# Exploring a nanobody interface with FDXACB1

The target is human ferredoxin-fold anticodon-binding domain-containing protein 1 (FDXACB1), and the binder is a 129-residue nanobody.

Target sequence used here: LYPPCYVHDVSFWIDQKKGFDELEFHTVARAVSQDTIISIQFLSRFQHPKTQQVSLCYRLTYQTCDKALTQQQVASMQSQFRKEIQQHLYVIPR

Starting nanobody: QVQLQESGGGLVQPGGSLRLSCAASGFTFSSYAMYWVRQAPEKGLEWVSTISSSGSTIYYKDSVKGRFTVSRDNAKNTLYLQMNSLKPEDAAQYYCARDTYTYTYEGSVRTATWSFDYRGQGTQVTVSS

Computed backbone of the complex, before any changes:
């Protein structure tokens, strides 16, 4: 059987004064998911025309090779990840 | 050239403590998240702990949480692992590692995949009564 693969996007506004640390973003993703995120794709950057705020959008792919993940397990990991990036990267989820 | 040199391992009784060190050179240590990984005989490499570049974000494998403490001193280019309440299942060769990312591009989409970059000899932790 082929293990299921789950894809979730995350978008957030960054703190332009502090900047966005993409390596830290990767670190948080790997730690929170206990290495079940197998890839992270940068999809887009958007700058709001009125406020000049910048948001980034990433796509996370969850899969394991030795046990099946459930949609509920992945949703829990994604929820925790969104919480952790607010705390450590000073971003505001969209 | 990236160099990582682990030390501090040894033989202890169950319940004992050890403090591992990792001396880093050949790269800007303060710019990288660092990891402790371990390998027991006939087992694969196992992630143990992660510490962010600043030291502000720390994660542990569930089985060591509460017993191990990772820290870093960016002025000395040194990573540490304080191991308390050691158990026989903690016996392993311990390595420090940094992330290595491979990026691929398809148009404007950038995909990151990663692996641990470990280059040292490791340091042996043995736990026996």
């Amino acid at each position: 059987l082929y293990p299921p693969c789950y894809v979730h996007d995350v978008s957030f506004w960054i703190d332009q004064k502090k900047g966005f640390d993409e390596l830290e973003f990767h670190t948080v993703a790997r730690a929170v998911s206990q290495d079940t995120i197998i890839s992270i794709q940068f999809l887009s950057r958007f700058q709001h025309p009125k406020t000049q705020q910048v948001s980034l959008c990433y796509r996370l792919t969850y899969q394991t090779c030795d046990k099946a993940l459930t949609q509920q397990q992945v949703a829990s990991m994604q929820s925790q990840f969104r919480k952790e990036i607010q705390q450590h990267l000073y971003v505001i989820p969209r | 050239q990236v160099q990582l040199q682990e030390s501090g391992g040894g033989l202890v009784q169950p319940g004992g403590s050890l403090r591992l060190s990792c001396a880093a050179s050949g790269f800007t240590f303060s710019s990288y998240a660092m990891y402790w990984v371990r390998q027991a005989p006939e087992k694969g490499l196992e992630w143990v702990s992660t510490i962010s570049s600043s030291g502000s974000t720390i994660y542990y494998k569930d089985s060591v949480k509460g017993r191990f403490t990772v820290s870093r001193d960016n002025a000395k280019n040194t990573l540490y692992l304080q191991m308390n309440s050691l158990k026989p299942e903690d016996a392993a060769q311990y390595y420090c590692a940094r992330d290595t990312y491979t990026y691929t591009y398809e148009g404007s989409v950038r995909t990151a995949t990663w692996s641990f970059d470990y280059r040292g000899q490791g340091t042996q932790v043995t736990v026996s009564s």

Residues are numbered sequentially along each chain, without an antibody numbering scheme. The site centres on a target helix carrying Glu24, His26 and Arg30, and a neighbouring strand running from Ile38 to Leu43. A loop containing Gln34 and Asp35 connects them, and a second helix supplies Glu84 and His88.

In the starting model, the nanobody's CDR3 loop pairs its backbone with the target strand, while its Asp99 and Arg110 form salt bridges with target Arg30 and Glu22, respectively. CDR2 lies against the helices.

Every structure and binding outcome here comes from computation, with no measurement behind it. Each mutant is made from, and compared with, the best design so far: the incumbent.

## 1. W114D

With W114D in CDR3, predicted binding is about unchanged, and the starting design remains the incumbent.

Binder Trp114 rests against target His26, Arg30, Ile37 and Ile40 and hydrogen-bonds to Asp35. Aspartate replaces that broad ring with a small charged group, which would ordinarily be costly. The mutant cannot be placed reliably on the target, however, so contacts cannot explain the tie, and it is weak evidence that the tryptophan is dispensable.

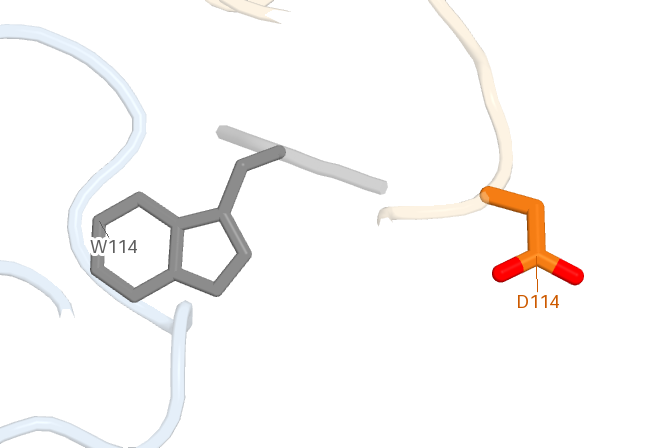
W114D with the old binder overlaid on the new pose, showing the old side chain in gray and the new in orange; target residues, blue in close-ups, are too distant to appear here. In every panel, a dashed line is a polar contact in that particular model; the discussion ignores those that don't recur across predictions.

## 2. S52N

The CDR2 substitution S52N is predicted to be strongly beneficial, and this mutant becomes the incumbent.

Binder Ser52 only grazes target Glu24, whereas the longer asparagine settles against it. The nanobody framework also gains contacts: Trp47 meets target Asp35, and Tyr60 and Asp62 make backbone hydrogen bonds to target Gln34. The gain may therefore reflect better seating of the whole nanobody as much as the local fit.

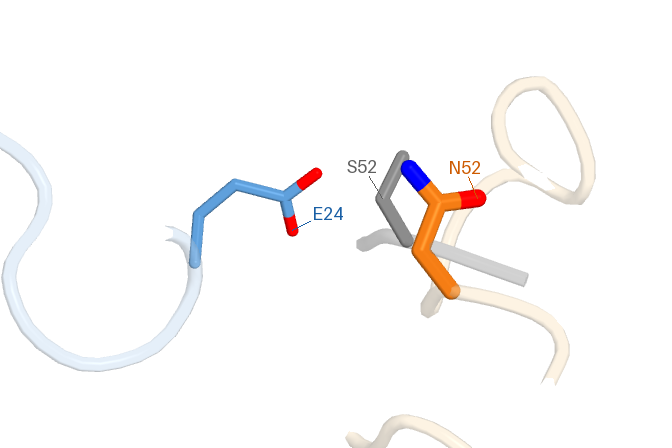
S52N beside target Glu24.

## 3. A112L

A112L, in CDR3, sharply reduces predicted binding and is discarded.

Binder Ala112 makes a main-chain hydrogen bond with target Ile40. Leucine keeps that bond and reaches target His26. Elsewhere, binder Tyr35 and Thr50 gain contact with target Thr27, but Tyr35 stops leaning on target Arg30, and binder Trp47 leaves target Gln34 and Asp35. The extra bulk plausibly shifts the nanobody, creating new contacts at the expense of more useful ones.

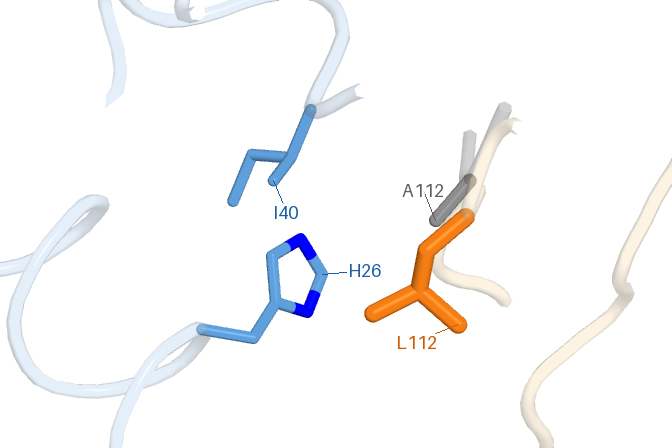
A112L with target His26 and Ile40.

## 4. N52K+R110V+T111V+A112T

Combining N52K in CDR2 with R110V+T111V+A112T in CDR3 is predicted to be strongly deleterious. The incumbent stays.

Before the change, binder Asn52 touches target Glu24, Arg110 pairs with target Glu22, and Thr111 hydrogen-bonds to target Gln41. The backbones of binder residues 110 and 112 bond to target Phe42 and Ile40. Valines cannot supply the salt bridge or a side-chain hydrogen bond, and threonine adds bulk at 112. Any of this could matter, but the mutant has no trustworthy modelled arrangement, and the blame cannot be divided.

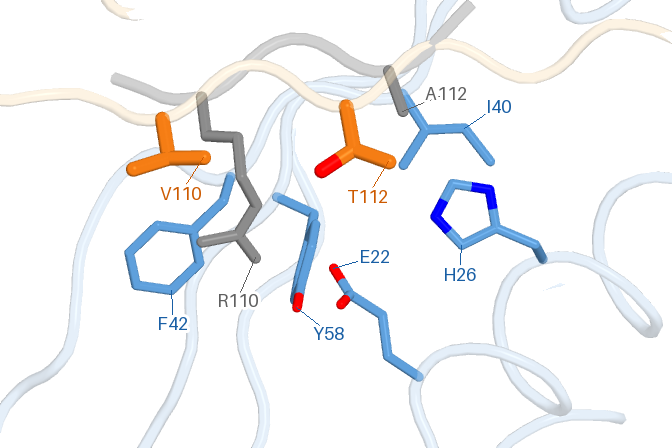
R110V and A112T among target Glu22, His26, Ile40, Phe42 and Tyr58.

## 5. S54G+D117Q

Predicted binding is probably reduced by S54G+D117Q, so the pair is not kept.

Neither binder position 54 in CDR2 nor 117 in CDR3 touches the target consistently, before or after. Glycine adds flexibility and glutamine removes a charge, but the contacts offer no explanation.

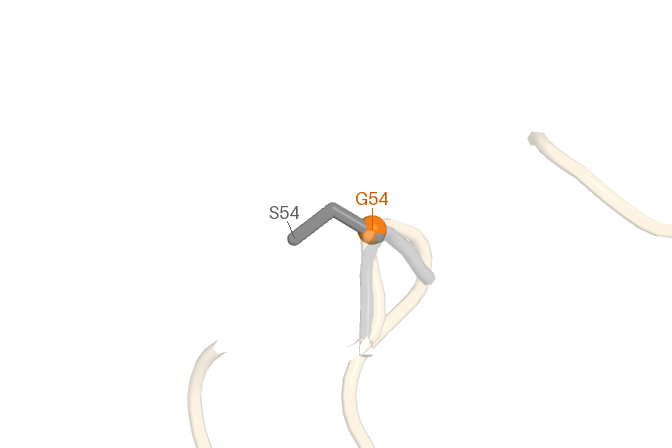
S54G, with no target residue near enough to show.

## 6. N52S+T100V+F116Y+D117Q

N52S+T100V+F116Y+D117Q improves predicted binding, and all four substitutions enter the new incumbent.

In CDR3, Phe116 only brushes target Arg30, while tyrosine, with its added hydroxyl, hydrogen-bonds to target Asp35. Binder positions 100 and 117 have no lasting target contact in either form, and the return to Ser52 loosens the contact with target Glu24. The tyrosine's bond is the most visible explanation, although it is not tested alone. Asn52, despite its earlier benefit, is evidently not required in this combination.

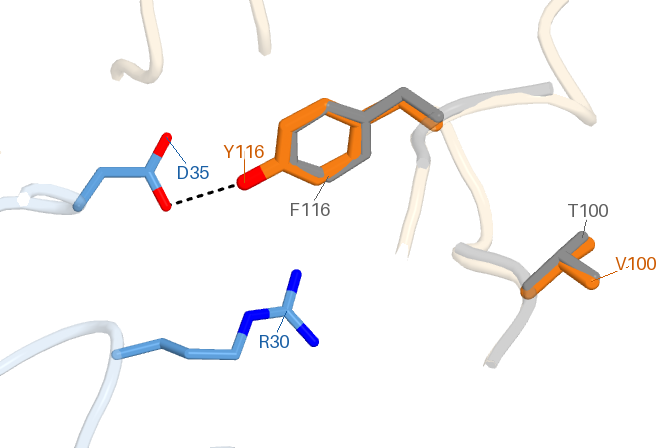
F116Y and T100V, with target Arg30 and Asp35.

## 7. S53K

S53K in CDR2 is predicted to be neutral, leaving the incumbent in place.

Binder Ser53 has no regular partner on the target, whereas lysine reaches target Asp21 to form a salt bridge. Binder Asp99 and Tyr116 also gain interactions with target Arg30. A surface salt bridge often does little more than repay the cost of displacing water and restraining a flexible side chain, which may be the case here.

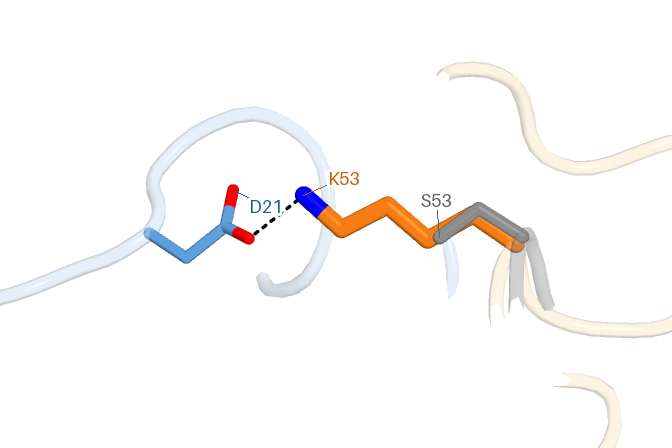
S53K and target Asp21.

## 8. S52N+S54G+V100I

For S52N+S54G+V100I, predicted binding is essentially unchanged, and the mutant is set aside.

Binder Asn52 turns serine's glancing contact with target Glu24 into a closer fit with a hydrogen bond. Gly54 and Ile100 in the binder, like their predecessors, make no persistent target contact. The new bond may be worth little, or the other substitutions may offset it.

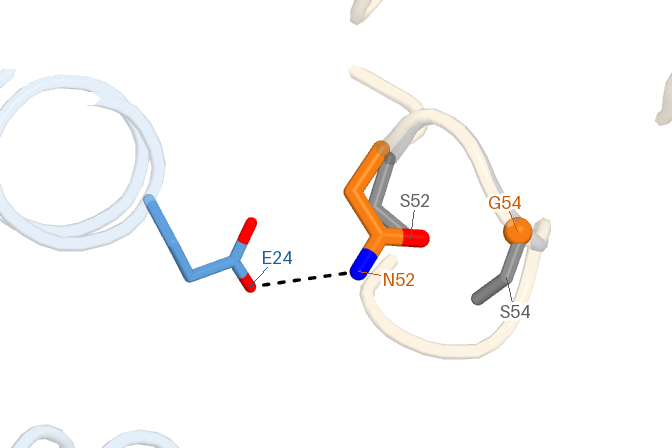
S52N and S54G, shown with target Glu24.

## 9. T111N

The CDR3 substitution T111N is predicted to be neutral and is not adopted.

Binder Thr111 both lies against target Gln41 and hydrogen-bonds to it, while asparagine keeps the contact without the bond. Binder Tyr116 switches its hydrogen bond from target Asp35 to Arg30, and binder Tyr35 loses its own bond to that arginine. This polar network appears able to rearrange at little cost.

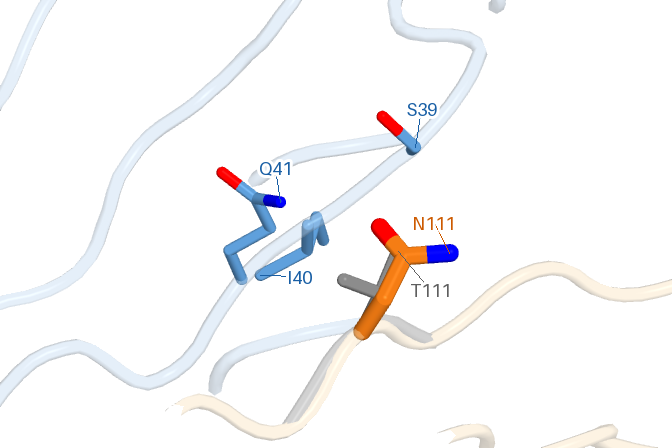
T111N alongside target Ser39, Ile40 and Gln41.

## 10. S53R+K61A+V100I

S53R+K61A+V100I leaves predicted binding about unchanged, and the incumbent holds.

Like lysine, arginine at binder position 53 makes a salt bridge to target Asp21 that serine cannot. Framework position 61 merely skims target Gln34 as either lysine or alanine, and binder residue 100 still has no consistent partner. Binder Asp62 loses a hydrogen bond to target Gln34. Again, reaching the aspartate brings no clear net gain.

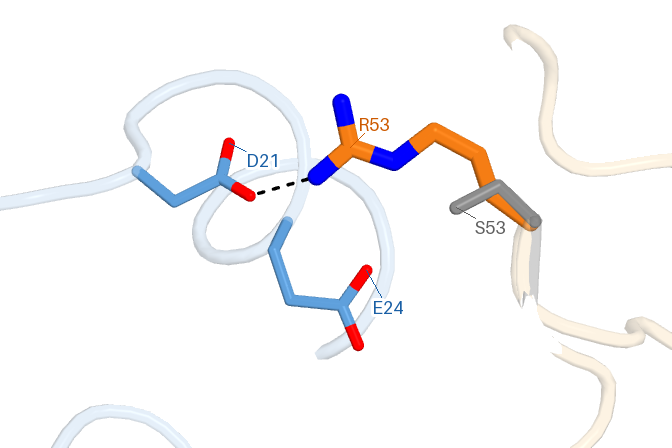
S53R near target Asp21 and Glu24.

## 11. S52N+S54G

S52N+S54G is predicted to be neutral and is not carried forward.

Binder Asn52 again fits more closely than serine against target Glu24 and hydrogen-bonds to it, while position 54 remains disengaged. Further hydrogen bonds link binder Thr57 to target Glu24 and binder Tyr116 to target Arg30. This is mutant 8 without V100I, so isoleucine is unlikely to be hiding a benefit there. The value of Asn52 seems to depend on the surrounding sequence.

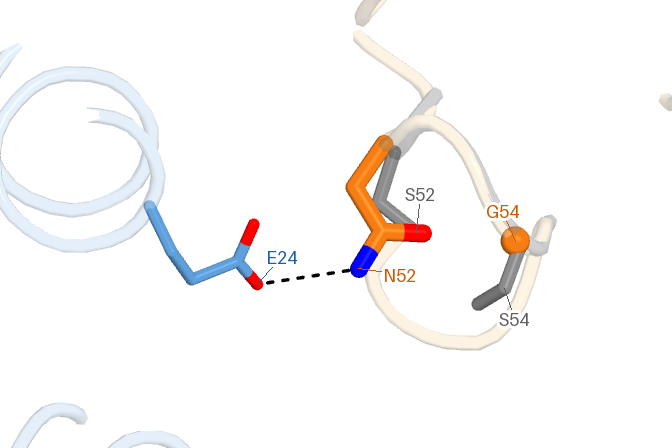
The S52N and S54G substitutions with target Glu24.

## 12. S53K+T57I+E106T

Predicted binding is slightly improved with S53K+T57I+E106T, which becomes the incumbent.

In CDR2, Thr57 touches and hydrogen-bonds to target His88. Isoleucine gives up the bond but spreads across target Glu24, Val28 and His88. Binder Lys53 again pairs with target Asp21, and CDR3 position 106 has no stable contact either way. Since S53K alone is neutral, broader nonpolar contact by Ile57 is a reasonable explanation, though E106T or a combined effect cannot be excluded.

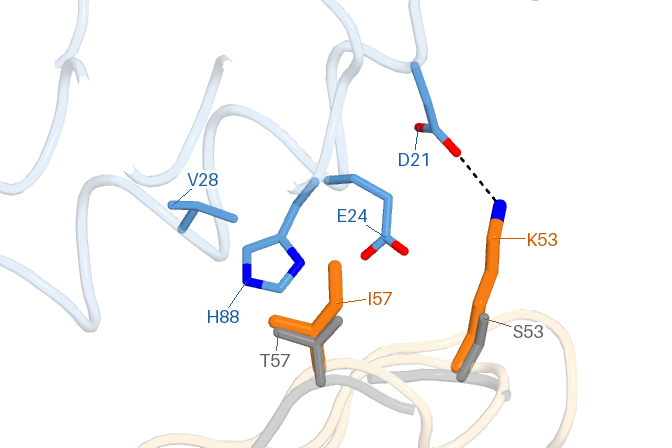
T57I and S53K with target Asp21, Glu24, Val28 and His88.

## 13. Y35Q

Y35Q in CDR1 leaves predicted binding effectively unchanged, so tyrosine is retained.

Binder Tyr35 lies against target Arg30 and hydrogen-bonds to it, whereas glutamine hardly reaches it. Meanwhile, binder Ala33 meets target Thr27 and binder Thr50 meets target Ala31. These contacts may compensate for the lost ring.

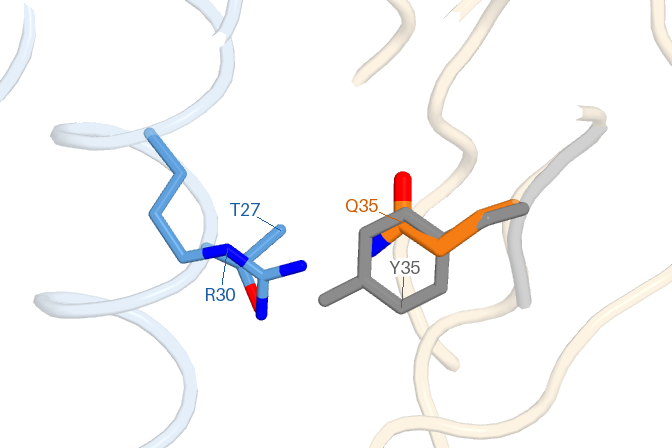
Y35Q with target Thr27 and Arg30.

## 14. Y59L

Y59L in CDR2 is predicted to be slightly deleterious, and the incumbent stands.

Binder Tyr59 spans target Val28, Ala31, Val32 and Glu84, hydrogen-bonding to the glutamate. Of these, leucine keeps only Ala31 and Val32. Despite some new contacts elsewhere, binder Asp62 loses interactions with target Gln34, and binder Lys61 approaches the like-charged target Lys67. Tyrosine probably suits this patch because its ring covers the nonpolar surface while its hydroxyl reaches the acidic edge.

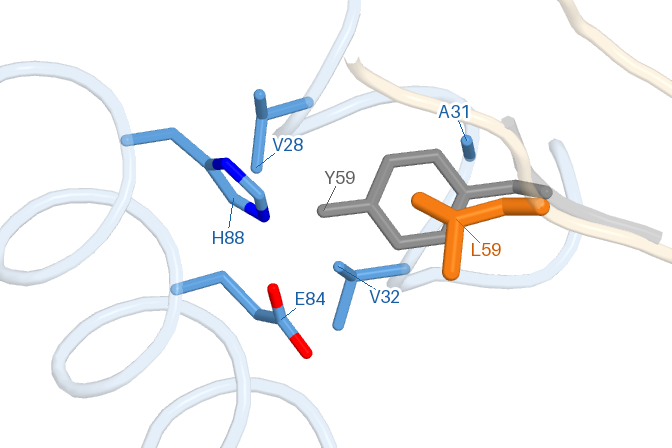
Y59L among target Val28, Ala31, Val32, Glu84 and His88.

## The resulting design

The best design overall is mutant 12, which differs from the start by S53K+T57I+T100V+E106T+F116Y+D117Q. Its predicted binding is greatly improved over the starting nanobody, and its interface is modelled with confidence.

Final sequence: QVQLQESGGGLVQPGGSLRLSCAASGFTFSSYAMYWVRQAPEKGLEWVSTISKSGSIIYYKDSVKGRFTVSRDNAKNTLYLQMNSLKPEDAAQYYCARDVYTYTYTGSVRTATWSYQYRGQGTQVTVSS

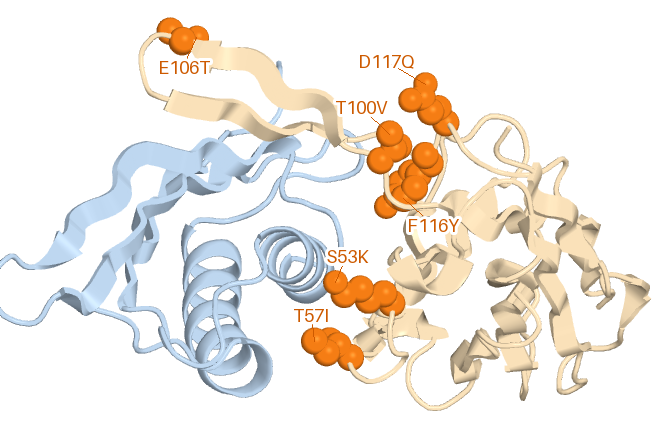
The whole final complex, with the target in pale blue, the binder in pale orange and side chains that differ from the start as orange spheres.

## What this target wants from a binder

The predictions favor a CDR3 whose backbone pairs with target Ile40 and Phe42, with a small side chain such as alanine at binder position 112. The best design also keeps Arg110 opposite target Glu22, Asp99 opposite target Arg30, and Tyr101 and Tyr103 against target His26. Its Trp114 spans helix and strand, though the need for that ring is unresolved. Its Tyr116 offers a hydroxyl to target Asp35 and belongs to a beneficial combination.

Over the helices, the models prefer tyrosine to leucine at binder position 59, and possibly a nonpolar residue at 57. Framework Trp47, Tyr60 and Asp62 hold the target loop around Gln34, and both bulk at 112 and leucine at 59 disturb that grip.

The predictions argue against those two changes, and against rewriting binder positions 52 and 110–112 together. Binder positions 35, 53 and 111 tolerate the polar replacements tried, while asparagine at 52 helps only in some contexts. An extra salt bridge or hydrogen bond on this surface is not, by itself, a reason to expect stronger binding.